An arginine on one helix of the target, a core-binding (CB) domain-containing protein from Pseudomonadota, was the site's most distinctive residue: two heavy-chain loops of the starting antibody Fv converged on it. All structures and outcomes here came from computational prediction, not measurement, and real binding may differ.

Target sequence: MTKQRLLDQVRDRIRTLHYSIRTEQAYVGWIKRFILYNNKKHPKDMGKLEIEAFLTHLAVKRNVSAGTQNQALNSILFLYRQVLNKGGRGVRSP

Starting design: VH: QVQLQQPGAELVQPGTSVRLSCKASGYSFEWYLMHWVKQRPGQGLEWIGEILPLFDRINYNEKFKTKATLTVDKSSSTAYMQLSSLTSEDSAVYYCTRGGNPPTILDYWGQGTLVTVSA VL: DIQMTQSPASLSASVGETVTITCRASGNIGGELAWYQQKQGKSPQLLVYNVKYLADGVPSRFSGSESGTQYSLKINSLQPEDFGSYYCQHGSDNTLTFGSGTKLELK

That arginine was Arg81. Antibody residues are marked VH or VL and numbered sequentially along each chain; unmarked residues are the target's. Each mutant was made from and compared with the reference, the best design up to that point.

## Mutant 1: VL Asp56

With VL p.Asp56Val, predicted affinity stayed about level. The CDR-L2 aspartate had no stable target contact, and valine only grazed Arg92 and Ser93, probably too lightly to matter. The starting design remained the reference.

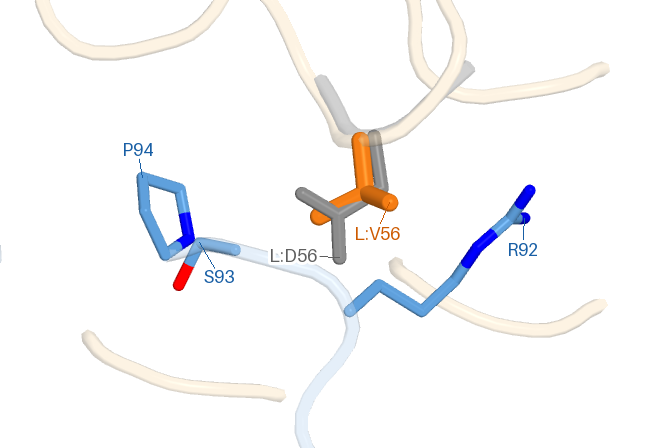
VL p.Asp56Val near Arg92, Ser93 and Pro94, with the old side chain gray, the new one orange and target residues blue. In every panel, a dashed line is a polar contact in that particular model; some don't hold up in repeat predictions, and the text doesn't count them.

## Mutant 2: VL Tyr53

Predicted affinity fell with VL p.Tyr53Thr, which was discarded. The CDR-L2 tyrosine had rested against His18, which the short threonine scarcely reached. VL Tyr49 also lost His18, and VH Asn101 lost Tyr19, suggesting that the ring had supported neighboring contacts.

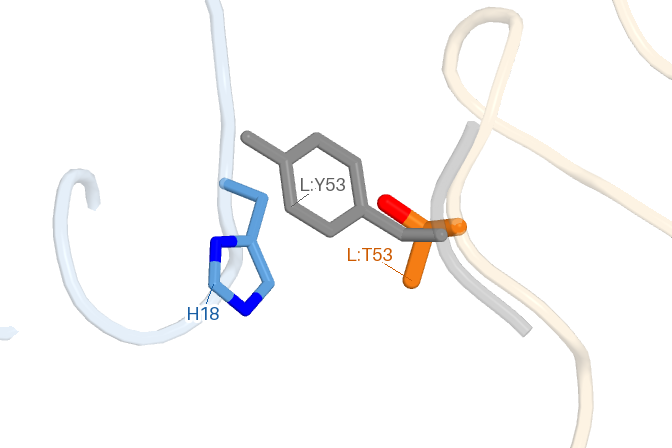
VL p.Tyr53Thr beside His18.

## Mutant 3: VH Tyr27

VH p.Tyr27Arg lowered predicted affinity and was dropped. Neither residue contacted the target steadily, so contacts did not explain the fall. An aromatic side chain here often supports CDR-H1, and arginine may have disturbed the loop.

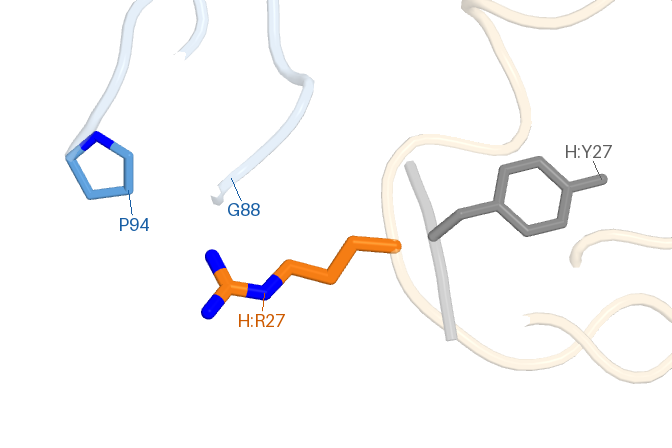
VH p.Tyr27Arg with Gly88 and Pro94.

## Mutant 4: VL Glu32 and Asp93

VL p.Glu32His/p.Asp93Gln left predicted affinity much the same and was not kept. In CDR-L1, histidine gave up a hydrogen bond to Thr23. In CDR-L3, glutamine retained Asn70 and Gln71, lost Gly67 and added a hydrogen bond to Asn74. Packing on Leu73, Tyr19 and His18 also thinned elsewhere. Gains and losses may have cancelled.

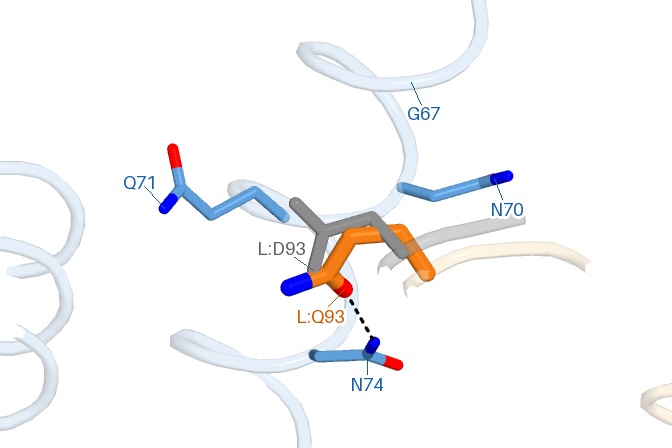
VL p.Asp93Gln among Gly67, Asn70, Gln71 and Asn74.

## Mutant 5: VH Phe55 and VL Tyr49

VH p.Phe55Glu/VL p.Tyr49Lys brought a steep fall in predicted affinity and was rejected. The CDR-H2 phenylalanine had covered Lys48, Ile51, Glu52 and Leu73. The framework tyrosine had lain against His18 and Pro94, hydrogen-bonding to the latter's backbone. The mutant could not be placed reliably on the target, so its contacts were unknown. Replacing packed rings with charges was plausibly costly, but this pair could not apportion the loss.

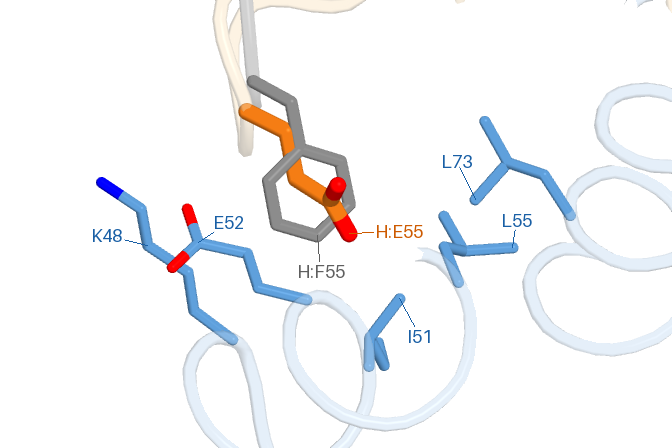
VH p.Phe55Glu with Lys48, Ile51, Glu52, Leu55 and Leu73.

## Mutant 6: VH Asn101 and Pro103

Predicted affinity rose with VH p.Asn101Glu/p.Pro103Glu, which became the reference. In CDR-H3, VH Asn101 had touched Tyr19 and Gln82 and hydrogen-bonded to Arg81. Glutamate formed a salt bridge with Arg81, hydrogen-bonded to Tyr19 and Gln82, and reached Leu17 and Phe78. VH Glu103 lay against Asn74 as proline had, while VH Gly100 lost its backbone bond to Arg81.

A longer side chain with a charge complementary to the arginine offered the likeliest explanation, although neither change was tested alone.

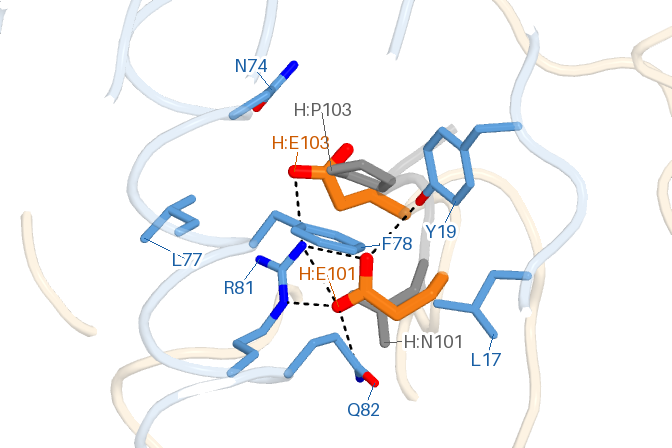
VH p.Asn101Glu/p.Pro103Glu among Leu17, Tyr19, Asn74, Phe78, Arg81 and Gln82.

## Mutant 7: VH Phe55

Made alone on the new reference, VH p.Phe55Glu sent predicted affinity sharply down and was discarded. Glutamate lost Lys48, Ile51 and Leu73, retaining only the like-charged Glu52, and VL Tyr49 lost His18. Lost hydrophobic packing and charge repulsion probably both contributed. This change was thus sufficient for a large fall, leaving the effect of VL p.Tyr49Lys unresolved.

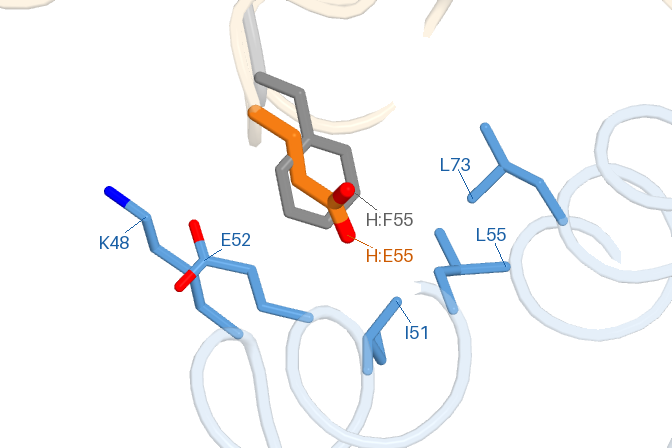
VH p.Phe55Glu beside Lys48, Ile51, Glu52, Leu55 and Leu73.

## Mutant 8: VH Glu30

VH p.Glu30Gln made little difference to predicted affinity, and the reference stood. Neither CDR-H1 side chain engaged the target consistently, so the charge appeared dispensable. VH Phe55 lost Leu73 and VL Tyr49 lost His18 without evident cost.

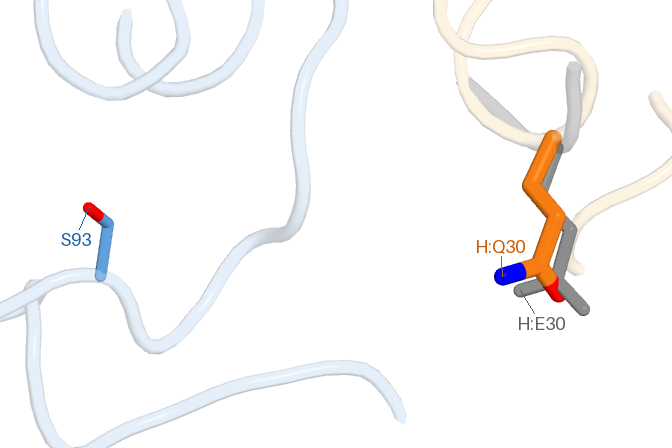
VH p.Glu30Gln with Ser93.

## Mutant 9: VH Phe55

With VH p.Phe55Leu, predicted affinity rose, and the change was carried forward. Leucine kept Lys48, Glu52 and Leu73 but gave up Ile51, so the contacts alone did not account for the gain. Unlike glutamate, it preserved a nonpolar surface, and it may have fitted against the helices more comfortably than the rigid ring.

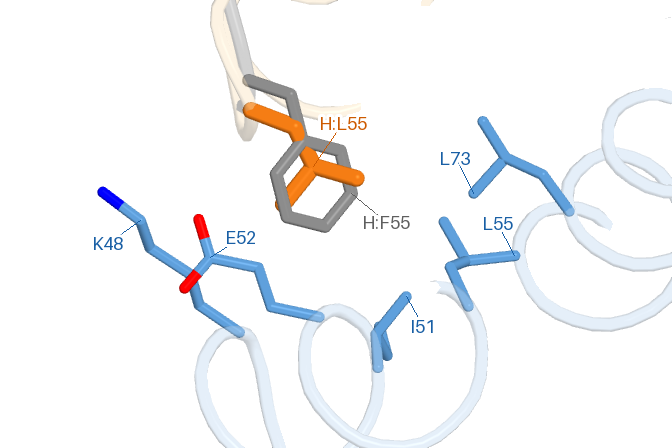
VH p.Phe55Leu among Lys48, Ile51, Glu52, Leu55 and Leu73.

## Mutant 10: VH Leu55 and VL Tyr53

Predicted affinity fell with VH p.Leu55Val/VL p.Tyr53Ile, and neither change was kept. Valine touched Glu52 but no longer Lys48 or Leu73, whereas isoleucine maintained the tyrosine's contact with His18. VH Glu101 also lost Leu17. Valine was perhaps too short, though removing the VL ring could have contributed.

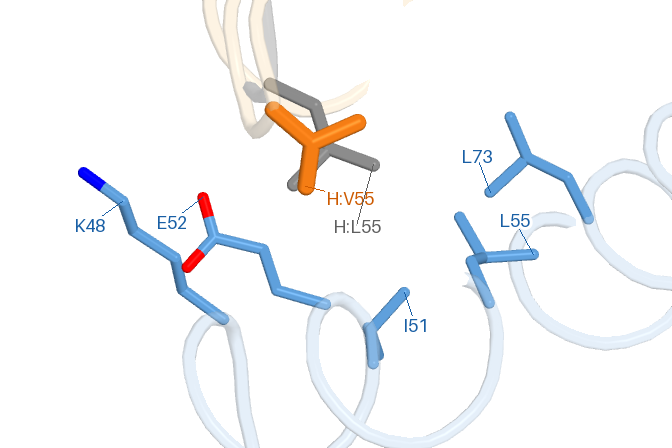
VH p.Leu55Val near Lys48, Ile51, Glu52, Leu55 and Leu73.

## Mutant 11: VH Tyr32 and VL Glu32

VH p.Tyr32Phe/VL p.Glu32Gln held predicted affinity roughly steady and was not adopted. Phenylalanine still lay against Arg81 and Gly87 but, lacking the hydroxyl, lost a hydrogen bond to the Gly87 backbone. Glutamine dropped an already faint contact with Thr23, while VH Arg98 gained a bond to the Gly90 backbone. The ring seemed more important than its hydroxyl.

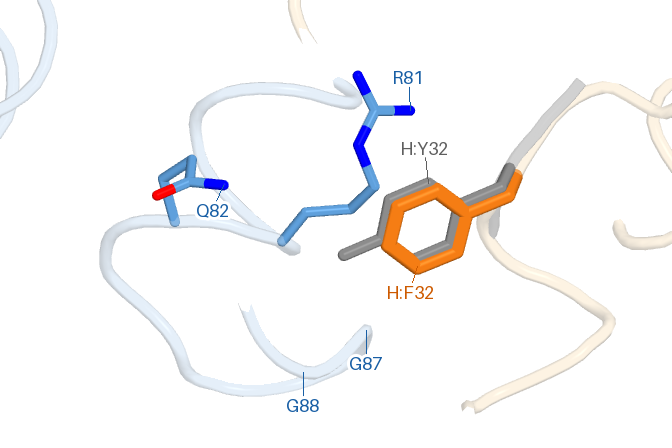
VH p.Tyr32Phe beside Arg81, Gln82, Gly87 and Gly88.

## Mutant 12: VH Leu33

VH p.Leu33Trp raised predicted affinity and gave a new reference. The CDR-H1 leucine had merely brushed Asn74. Tryptophan hydrogen-bonded to it and packed against Leu73 and Leu77. An indole combines a broad nonpolar face with an NH donor, which probably suited this mixed stretch of helix. Elsewhere, VH Val2 met Gly90 and VH Asn59 hydrogen-bonded to Asn70, while VH Leu55 lost Lys48.

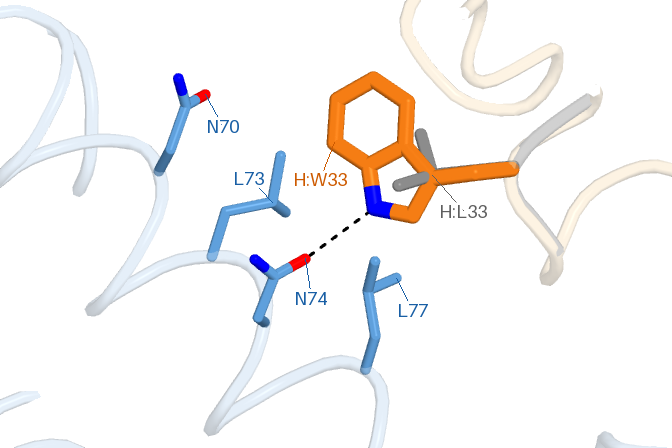
VH p.Leu33Trp among Asn70, Leu73, Asn74 and Leu77.

## Mutant 13: VH Pro102

Predicted affinity hardly moved with VH p.Pro102Lys, so proline stayed. Lysine preserved the packing against Tyr19 and added a backbone hydrogen bond to it. The adjacent VH Glu101 lost its own bond to Tyr19 while gaining bonds to Arg81 and Gln82, apparently an even exchange.

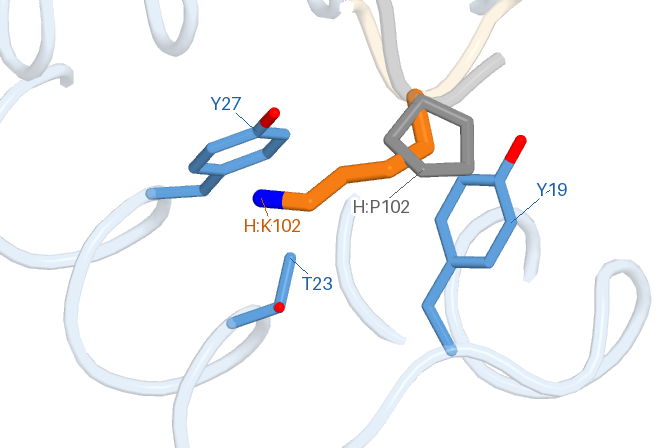
VH p.Pro102Lys near Tyr19, Thr23 and Tyr27.

## Mutant 14: VH Leu52

VH p.Leu52Ile was about neutral for predicted affinity and was set aside. The CDR-H2 leucine had contacted both Leu73 and Leu77, whereas its isomer reached only Leu77. Coverage of Leu73 by VH Trp33 and VH Leu55 may have cushioned the loss.

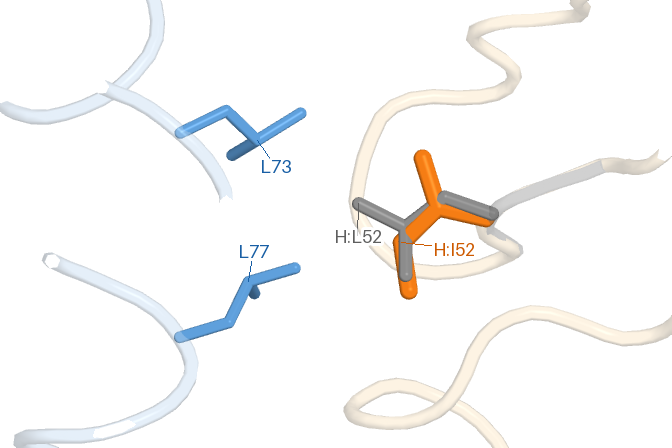
VH p.Leu52Ile beside Leu73 and Leu77.

## Mutant 15: VH Pro102 and VL Ser92

After VH p.Pro102Lys/VL p.Ser92Asp, predicted affinity was essentially unchanged, and the reference was retained. Lysine again added a backbone bond to Tyr19, and VH Glu101 again shifted its bonding toward Arg81 and Gln82. In CDR-L3, neither serine nor aspartate found a lasting partner on the target.

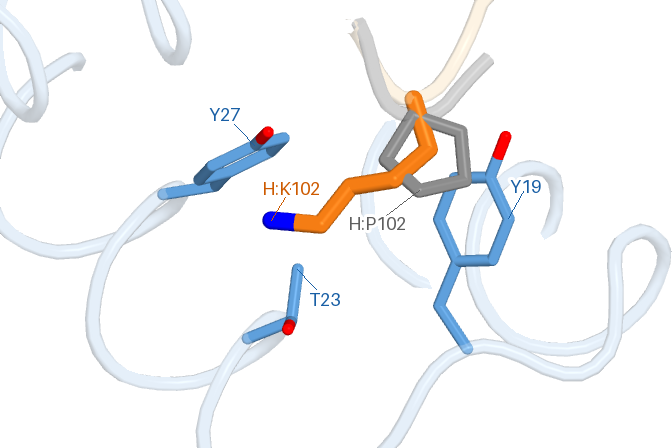
VH p.Pro102Lys with Tyr19, Thr23 and Tyr27.

## Mutant 16: VL Asn94

VL p.Asn94Thr left predicted affinity about where it was and was not kept. The CDR-L3 asparagine had packed against Asn70 and hydrogen-bonded to Asn74, whereas threonine only skimmed Ala66, Gly67 and Asn70. VH Val2 also lost Gly90. The contacts did not explain why these losses were tolerated.

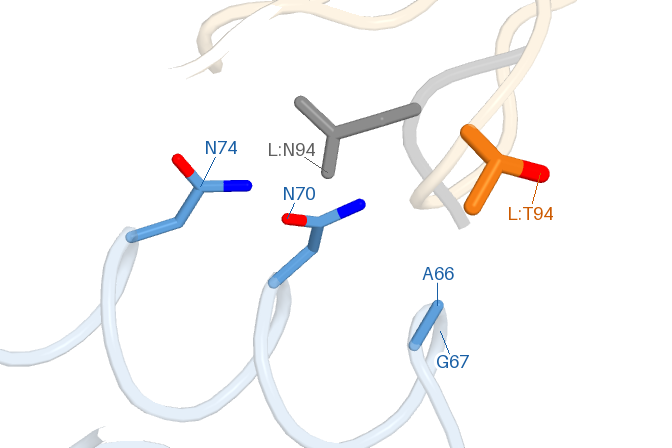
VL p.Asn94Thr near Ala66, Gly67, Asn70 and Asn74.

## What the predictions favored

The best design was mutant 12, carrying VH p.Leu33Trp/p.Phe55Leu/p.Asn101Glu/p.Pro103Glu with VL unchanged. Its predicted affinity stood far above that of the start, and its interface was modelled with confidence.

Final design: VH: QVQLQQPGAELVQPGTSVRLSCKASGYSFEWYWMHWVKQRPGQGLEWIGEILPLLDRINYNEKFKTKATLTVDKSSSTAYMQLSSLTSEDSAVYYCTRGGEPETILDYWGQGTLVTVSA VL: DIQMTQSPASLSASVGETVTITCRASGNIGGELAWYQQKQGKSPQLLVYNVKYLADGVPSRFSGSESGTQYSLKINSLQPEDFGSYYCQHGSDNTLTFGSGTKLELK

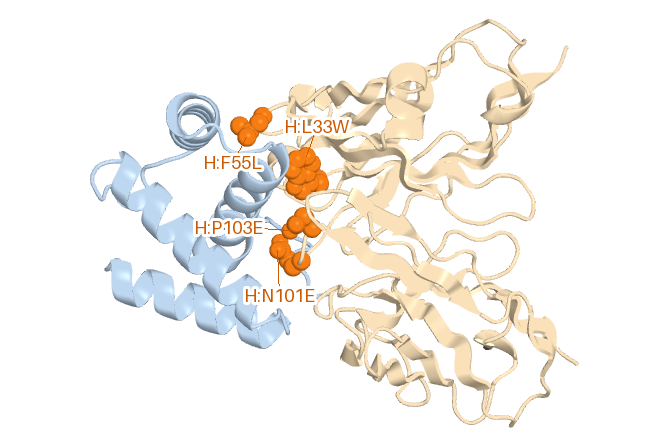
The final complex, with the target pale blue, the binder pale orange and side chains differing from the start as orange spheres.

The predictions favored nonpolar cover over Leu73 and Leu77: tryptophan at VH 33, which also bonded to Asn74, leucine or isoleucine at VH 52, and leucine in preference to phenylalanine at VH 55. Around Arg81, they favored an aromatic ring at VH 32 beside the never-varied VH Trp31. They also favored the CDR-H3 glutamates, tested only as a pair. In the final model, VH Glu101 formed the salt bridge to Arg81, and VH Glu103 hydrogen-bonded to Tyr27 and Asn74.

The clearest thing to avoid was glutamate at VH 55, next to Glu52. The predictions also disfavored threonine in place of the VL Tyr53 ring on His18, arginine at VH 27, and valine at VH 55 combined with isoleucine at VL 53. Altering charge at positions with little target contact brought no predicted benefit.